The site on this putative quinol monooxygenase from Alphaproteobacteria poses a problem of mixed chemistry. Exposed leucines, valines and glycines lie among charged side chains, largely along helices, so an antibody must cover greasy surface while accommodating the charges beside it.

Target: MIFVSMTIDALPGQRDLLAAAMADMMAETRRESGCIVYTYARDLADPDRFHLCEMWETLAAMEDHIDAGHSLRFTSVLGDVAKISQVKAFGGDVEKVRIRAPAPRGG

Starting antibody Fv: VH: EVQLVESGGGLVQPGGSLRLSCAASGFTSSDSLVHWVRQAPGKGLEWVASIYLNSGYTSYADSVKGRFTISADTSKNTAYLQMNSLRAEDTAVYYCARLQYPLSSGEYNLYWGQGTLVTVSS VL: DIQMTQSPSSLSASVGDRVTITCRASQSFFLTIAWYQQKPGKAPKLLIYSTQIRQSGVPSRFSGSRSGTDFTLTISSLQPEDFATYYCQQKLYMKWTFGQGTKVEIK

Backbone model:
């Protein structure tokens, strides 16, 4: 299983163009085989900053994604409108665990 | 029909100034990046400057920063390159190129002009 | 900043030959490139964008590919009209960088 966390900053005045491209990228990427999670979110403290969370079943699935047509088009848009400020990627054997919910308040 | 026409090139002495224009027609939106790219005689292509028309955000090559200014008048669909403190090494054909958004599937909406010659010589 | 090394600087070939031109980037993730053809006295003509996507109207003998940081333009069967200079170009953070060019000459 592969996890990727990424931070992308829009260049000044380009956040709406970037967000539109991200919406299209998410729609296409979520249809790919082996894609578990692919979500961009806007940073609440910095409206030009976006966070990406990805999860892939295998490294092979993620590598296929990198060269997909929609990914190449998106990467070309990034070169015009954005800067990547952080990338962290992790791989390993993981399993889903159940996390105990906090006790209800005022109950 | 989409067209880009550069103008304003010519002969100028070192230390002088010129203003290049890139007039666009046939575009339906100002959601565009405009680039200036130059080519010295017998040499390769060199990017000079860019502007995003919607925001006015600009970027420059280190070789021209502080001397050249890219700007645009969206009401005239025209971008400009103001070149000050010109040097002999600025001698080149200057092309404008315009990338129009949104990008269509299977077609990259990048258009080039035919270039305008700038000669910097005593 | 990304550094690119285009090779070879020139080559001689015959009509019908397979021609390969390479650009090597100094790094990294999220990079795509474009390939241009230029004939003397003319503006550059876009052949390939987003690394491997052929521009409309470009013959199928032109193709682009990537292996790691090596980007390749291939002309599968050289035609008389293909004798020209070829440039790779990358963009990052709204800045363009061209390779040094490859002149393709008749043998």
């Amino acid at each position: 299983m592969i996890f990727v966390s990424m931070t992308i900053d829009a260049l000044p005045g380009q956040r709406d163009l970037l967000a539109a491209a991200m919406a299209d990228m998410m729609a296409e990427t979520r249809r790919e085989s082996g894609c578990i999670v692919y979500t961009y979110a806007r940073d609440l403290a910095d409206p030009d900053r976006f966070h990406l969370c990805e999860m892939w079943e295998t490294l092979a699935a993620m590598e296929d994604h990198i060269d997909a047509g929609h990914s190449l088009r998106f990467t070309s848009v990034l070169g015009d409108v954005a800067k990547i400020s952080q990338v962290k990627a992790f791989g390993g054997d993981v399993e889903k665990v159940r996390i105990r919910a906090p006790a209800p308040r005022g109950g | 029909e989409v067209q880009l026409v550069e103008s304003g090139g010519g002969l100028v002495q070192p230390g002088g100034s010129l203003r290049l224009s890139c007039a666009a027609s046939g575009f339906t939106s100002s959601d565009s990046l405009v680039h200036w790219v130059r080519q010295a005689p017998g040499k390769g292509l060199e990017w000079v400057a860019s502007i995003y028309l919607n925001s006015g955000y600009t970027s420059y090559a280190d070789s021209v920063k502080g001397r050249f200014t890219i700007s645009a008048d969206t009401s005239k669909n025209t971008a400009y390159l103001q070149m000050n403190s010109l040097r002999a090494e600025d001698t080149a054909v200057y092309y404008c190129a315009r990338l129009q958004y949104p990008l269509s599937s299977g077609e990259y909406n990048l258009y080039w002009g035919q270039g305008t010659l700038v000669t910097v010589s005593s | 900043d990304i550094q690119m090394t285009q090779s070879p600087s020139s080559l001689s070939a015959s009509v019908g030959d397979r021609v390969t031109i390479t650009c090597r980037a100094s790094q990294s993730f999220f990079l795509t490139i474009a390939w241009y053809q230029q004939k003397p006295g003319k503006a550059p003509k876009l052949l390939i964008y987003s690394t491997q996507i052929r521009q409309s109207g470009v013959p199928s003998r032109f193709s682009g590919s990537r292996s790691g940081t090596d980007f390749t333009l291939t002309i599968s069967s050289l035609q008389p009209e293909d004798f020209a200079t070829y440039y790779c170009q990358q963009k990052l953070y709204m800045k363009w960088t061209f390779g040094q060019g490859t002149k393709v000459e008749i043998k």

Residues are numbered sequentially along each chain. All structures and outcomes are computed rather than measured, so any verdict on binding reflects a predicted interface score.

## Step 1: Light-chain 93

Light-chain Tyr93→Lys scores level with the starting design, which remains the current lead. Either residue lies against target Lys83 and makes a backbone-to-backbone hydrogen bond with target Gly79, although light-chain Met94 now loses target Leu11. A backbone bond needs no particular side chain, which may explain the tolerance.

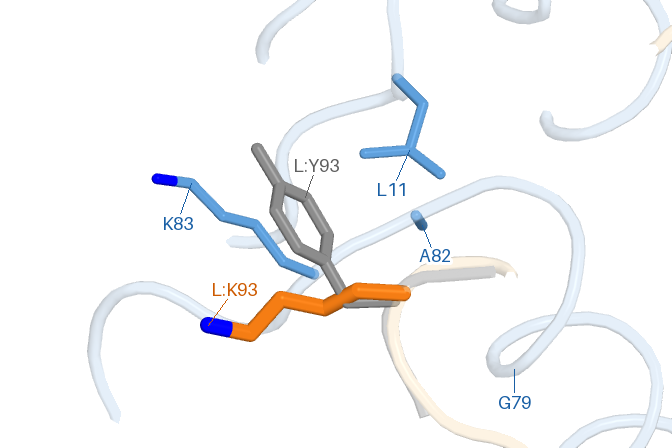
Light-chain Tyr93→Lys near target Gly79 and Lys83, with the old side chain gray, the new one orange and target residues blue. Only one of the repeated predictions is pictured each time, with dashes for its possible hydrogen bonds; the text follows the consensus of the predictions, so the two can differ.

## Step 2: Light-chain 53

Light-chain Ile53→Arg scores below the current lead. Isoleucine rests against target Arg73, whereas arginine forms a salt bridge with target Asp64 in a different pose. Repulsion from Arg73 may drive the move, and the new bridge apparently does not compensate.

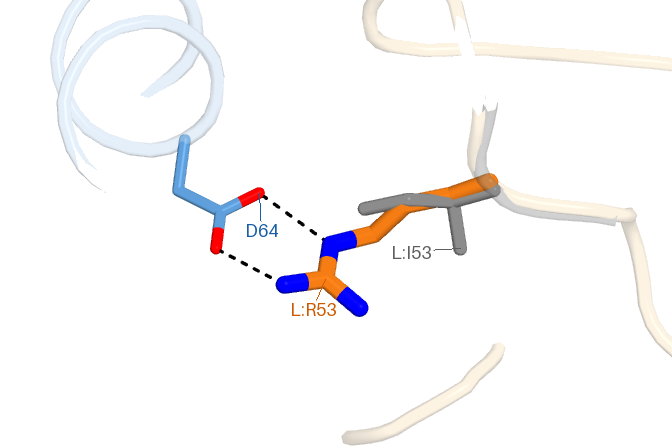
Light-chain Ile53→Arg with target Asp64, the old binder laid onto the new pose.

## Step 3: Light-chain 29 and 91

Together, light-chain Phe29→Ile and Lys91→Trp fall far below the current lead, and the complex cannot be modelled reliably. Phe29 only grazes target Val87, but Lys91 hydrogen-bonds to the side chain and backbone of target Ser76, lies against Gly79 and forms a salt bridge with Asp80. Losing that network is the likelier cause, though the swaps are not separated.

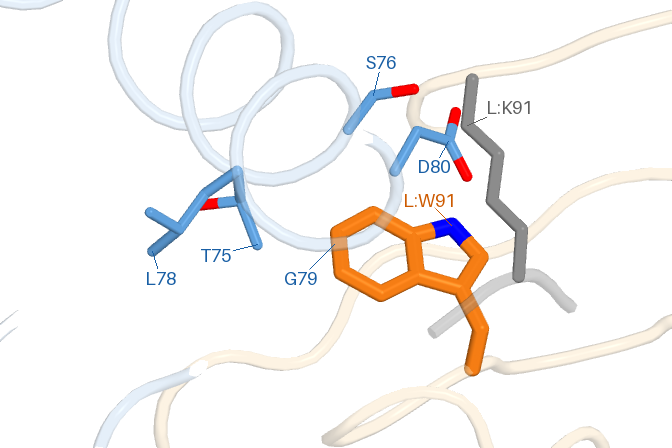
Light-chain Lys91→Trp beside target Ser76, Gly79 and Asp80.

## Step 4: Light-chain 31 and 91

The pairing of light-chain Leu31→Arg and Lys91→His also scores far below the current lead. No dependable binding mode emerges. Leu31 hardly reaches target Thr75, while histidine, shorter than lysine and mostly neutral, is probably a poor partner for target Asp80. Either swap could contribute.

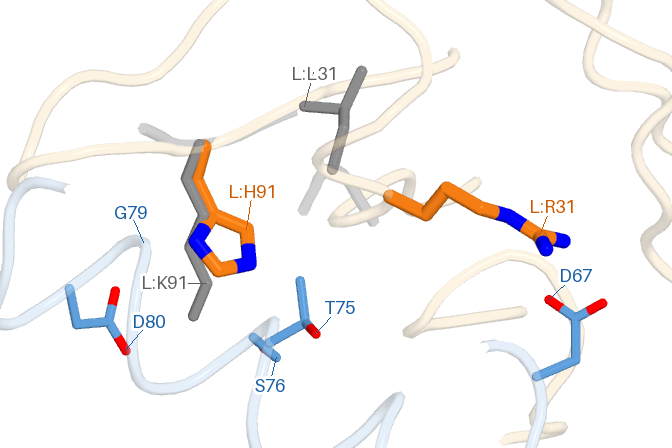
Light-chain Lys91→His and Leu31→Arg near target Asp67, Thr75, Ser76 and Asp80, with the variant laid onto the earlier pose.

## Step 5: Heavy-chain 101

On its own, heavy-chain Tyr101→Arg drops the design far below the current lead and leaves its placement uncertain. This CDR-H3 tyrosine covers target Leu17 and Val77 and hydrogen-bonds to Asp80. Arginine could in principle pair with the aspartate, but it presumably cannot replace the ring against those hydrophobic neighbours.

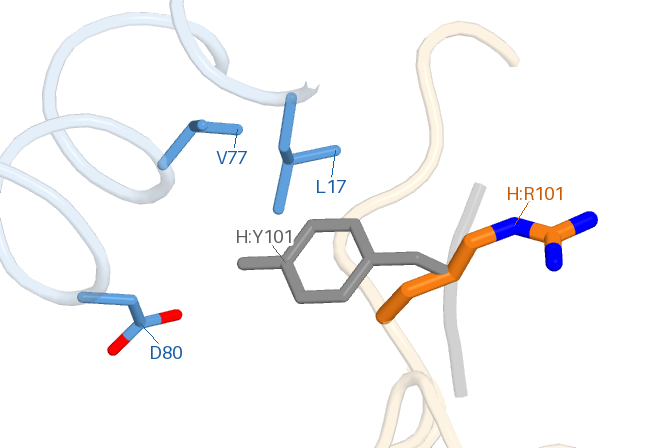
Heavy-chain Tyr101→Arg among target Leu17, Val77 and Asp80.

## Step 6: Heavy-chain 33 and light-chain 91

Heavy-chain Leu33→Ile with light-chain Lys91→Tyr scores far below the current lead. Both original residues contact target Asp80, and the variant has no trustworthy pose. Every replacement of Lys91 has come with another swap, but their shared outcome suggests that this spot needs a slender, positive side chain.

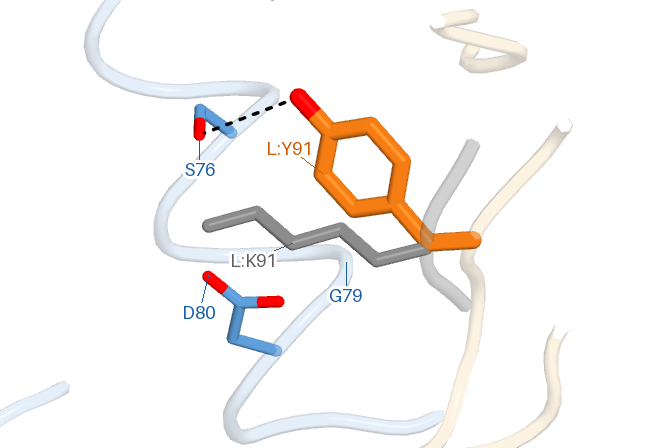
Light-chain Lys91→Tyr facing target Ser76, Gly79 and Asp80.

## Step 7: Light-chain 52

Light-chain Gln52→Lys scores above the current lead and takes its place. Both side chains lie along target Leu72. Nearby, light-chain Ser50 gains a hydrogen bond to target Ser76, while light-chain Lys91 loses its bond to that serine's side chain. This exchange does not clearly explain the gain, though a positive charge near target Asp67 may help.

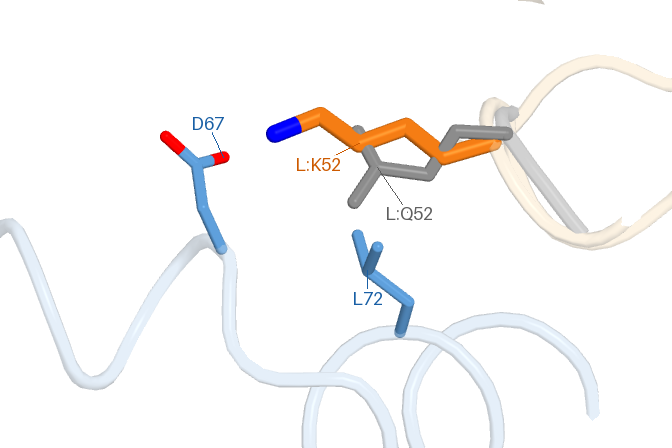
Light-chain Gln52→Lys next to target Asp67 and Leu72.

## Step 8: Heavy-chain 57

With heavy-chain Tyr57→Val, the design scores below the current lead. Tyrosine spans target Leu11 and Pro12, but valine reaches only the proline. Light-chain Tyr93 picks up target Ala82, seemingly too little to offset the lost coverage of the loop.

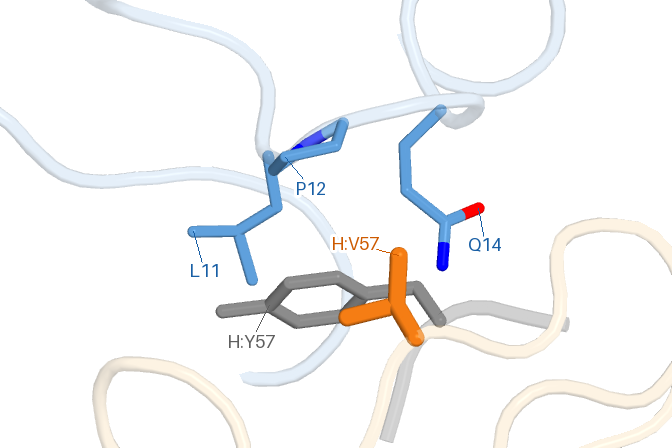
Heavy-chain Tyr57→Val against target Leu11, Pro12 and Gln14.

## Step 9: Heavy-chain 57 and light-chain 93

Combining heavy-chain Tyr57→Arg with light-chain Tyr93→Asp puts the design far below the current lead. Arginine, like valine, keeps target Pro12 and loses Leu11. Aspartate preserves the contacts with target Gly79 and Lys83, and heavy-chain Leu103 gains target Val77. The missing ring at 57 is a plausible culprit, but the aspartate may share the blame.

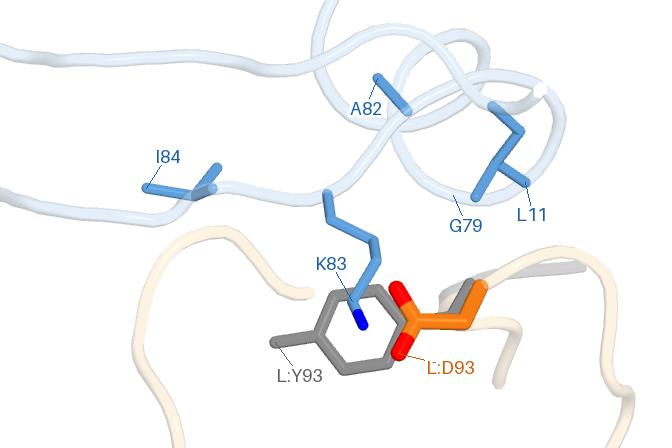
Light-chain Tyr93→Asp near target Gly79, Ala82 and Lys83.

## Step 10: Light-chain 53

Light-chain Ile53→Phe scores above the current lead, so it is carried forward with Lys52. The ring keeps target Arg73 and extends over Gly69 and Leu72. Glycine leaves room on the helix surface, which probably suits a flat aromatic group.

Elsewhere, light-chain Phe30 gains target Val87 and light-chain Thr51 gains target Leu72. The hydrogen bond to the target Ser76 side chain passes back from light-chain Ser50 to Lys91.

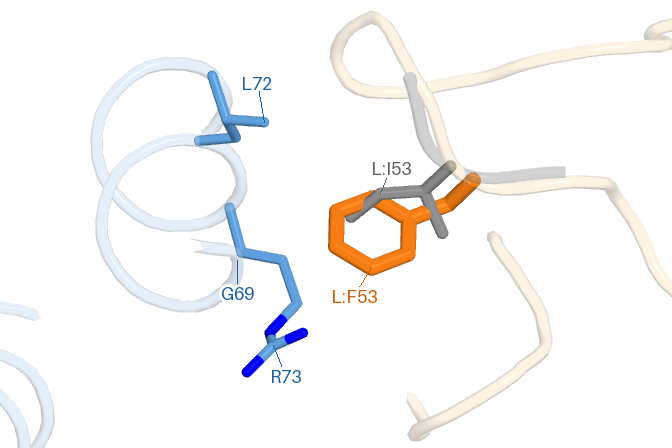
Light-chain Ile53→Phe over target Gly69, Leu72 and Arg73.

## Step 11: Light-chain 53

Light-chain Phe53→Arg lands far below the current lead. The ring's cover of target Gly69, Leu72 and Arg73 is gone, and the model finds no convincing arrangement. As in step 2, a positive charge seems ill suited to this patch.

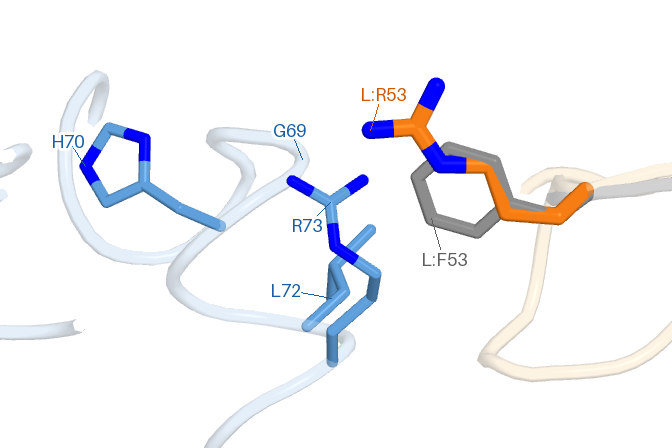
Light-chain Phe53→Arg near target Gly69, Leu72 and Arg73, with the variant laid onto the earlier pose.

## Step 12: Heavy-chain 55 and 103

Heavy-chain Ser55→Val and Leu103→Pro jointly score far below the current lead. Valine still touches target Gly13 but lacks serine's hydrogen bond to the Pro12 backbone. Neither residue at 103 makes a steady target contact, and target Val87 passes from light-chain Phe30 to Phe29. The lost bond may matter, or proline may distort CDR-H3; this step cannot tell which.

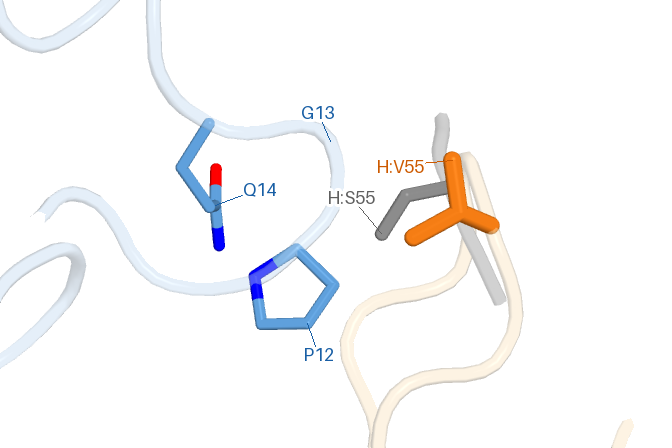
Heavy-chain Ser55→Val beside target Pro12, Gly13 and Gln14.

## Step 13: Heavy-chain 31

Heavy-chain Asp31→Tyr scores about the same as the current lead and is not kept. Tyrosine settles against target Leu17, which aspartate only brushes. Heavy-chain Tyr52 gains a hydrogen bond to the target Asp80 backbone, and heavy-chain Asn54 bonds to the target Gly13 backbone and Gln14.

However, light-chain Ser50 leaves target Leu72, and light-chain Lys52 loses the bond it makes to the target Asp67 backbone in the current lead. Gains and losses appear to cancel.

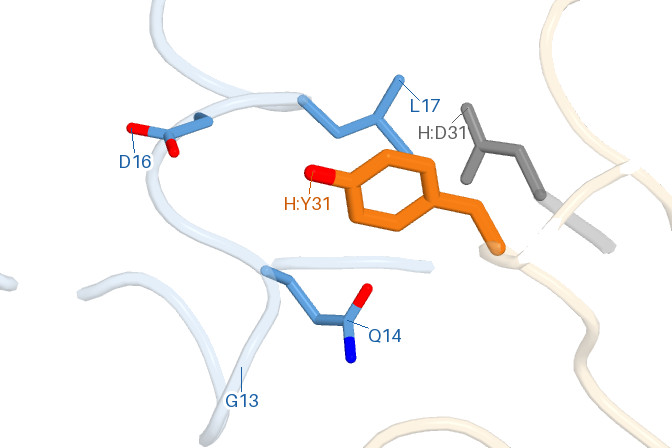
Heavy-chain Asp31→Tyr near target Gly13, Gln14 and Leu17.

## Step 14: Light-chain 94

After light-chain Met94→Asn, the score is essentially unchanged and the current lead stands. Asparagine gives up target Leu11 but retains the backbone hydrogen bond to Gly79. Heavy-chain Tyr52 and Asn54 again bond to target Asp80 and Gln14, respectively, while light-chain Ser50 and Lys52 lose the same contacts as in step 13. The backbone seems to matter more here than the side chain.

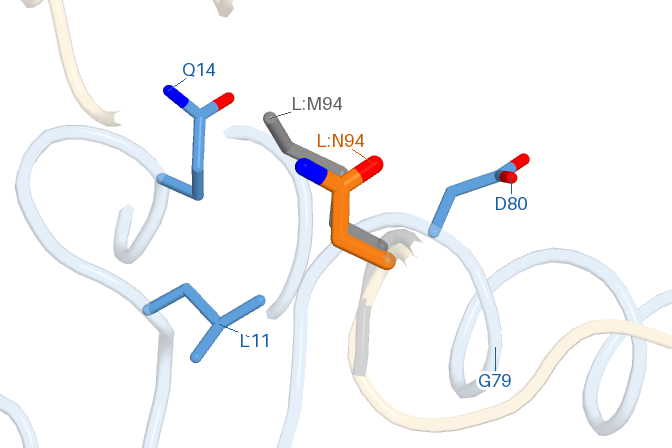
Light-chain Met94→Asn near target Leu11, Gly79 and Asp80.

## Step 15: Heavy-chain 108 and light-chain 93

Heavy-chain Tyr108→Glu together with light-chain Tyr93→Glu scores above the current lead, and both are kept. Tyr108 skims target Ser76 and Asp80, and its replacement skims only Ser76. Glu93 retains the contacts with target Gly79 and Lys83. Attraction to Lys83 is conceivable, but no salt bridge appears, and lysine at 93 scored no worse than tyrosine. The contacts leave the gain unexplained, and neither swap can be credited alone.

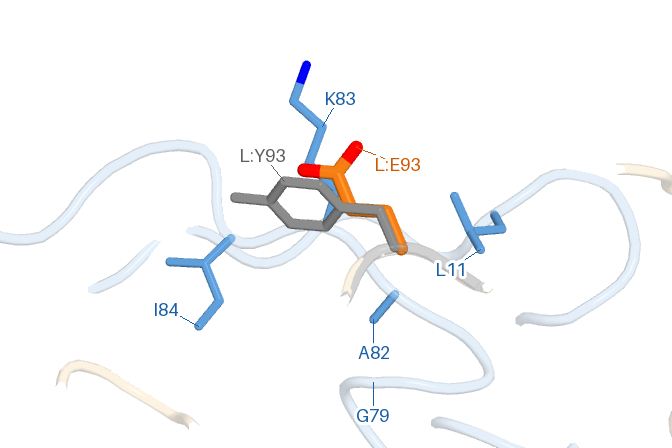
Light-chain Tyr93→Glu beside target Gly79, Lys83 and Ile84.

## What this target wants

The best design carries light-chain Gln52→Lys, Ile53→Phe and Tyr93→Glu plus heavy-chain Tyr108→Glu. It scores far above the start, with a confidently predicted interface.

Final design: VH: EVQLVESGGGLVQPGGSLRLSCAASGFTSSDSLVHWVRQAPGKGLEWVASIYLNSGYTSYADSVKGRFTISADTSKNTAYLQMNSLRAEDTAVYYCARLQYPLSSGEENLYWGQGTLVTVSS VL: DIQMTQSPSSLSASVGDRVTITCRASQSFFLTIAWYQQKPGKAPKLLIYSTKFRQSGVPSRFSGSRSGTDFTLTISSLQPEDFATYYCQQKLEMKWTFGQGTKVEIK

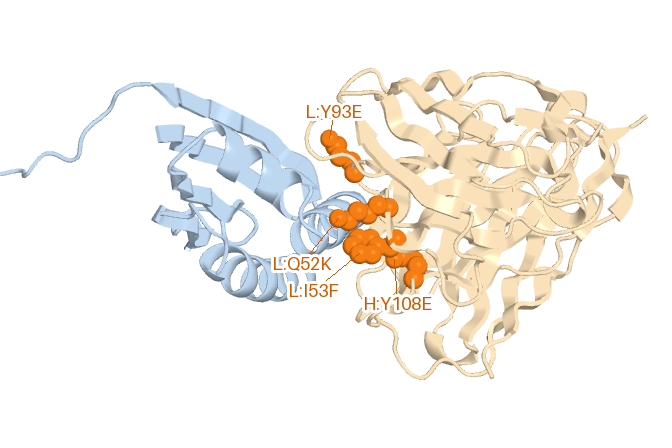
The final complex, with the target pale blue, the binder pale orange and side chains that differ from the start as orange spheres.

Around target Asp80, the predictions favor tyrosine at heavy-chain 101, which also covers Leu17 and Val77, and probably lysine at light-chain 91. They favor aromatic rings at light-chain 53, over target Gly69, Leu72 and Arg73, and at heavy-chain 57, over target Leu11 and Pro12. Lysine is preferred to glutamine at light-chain 52, near target Asp67. Light-chain 93 and 94 hold target Gly79 through their backbones and allow some side-chain variety.

The predictions argue against arginine at light-chain 53 or heavy-chain 101, and against shrinking heavy-chain 57. More tentatively, since these changes came in pairs, they discourage rings at light-chain 91 and giving up the hydroxyl of heavy-chain Ser55.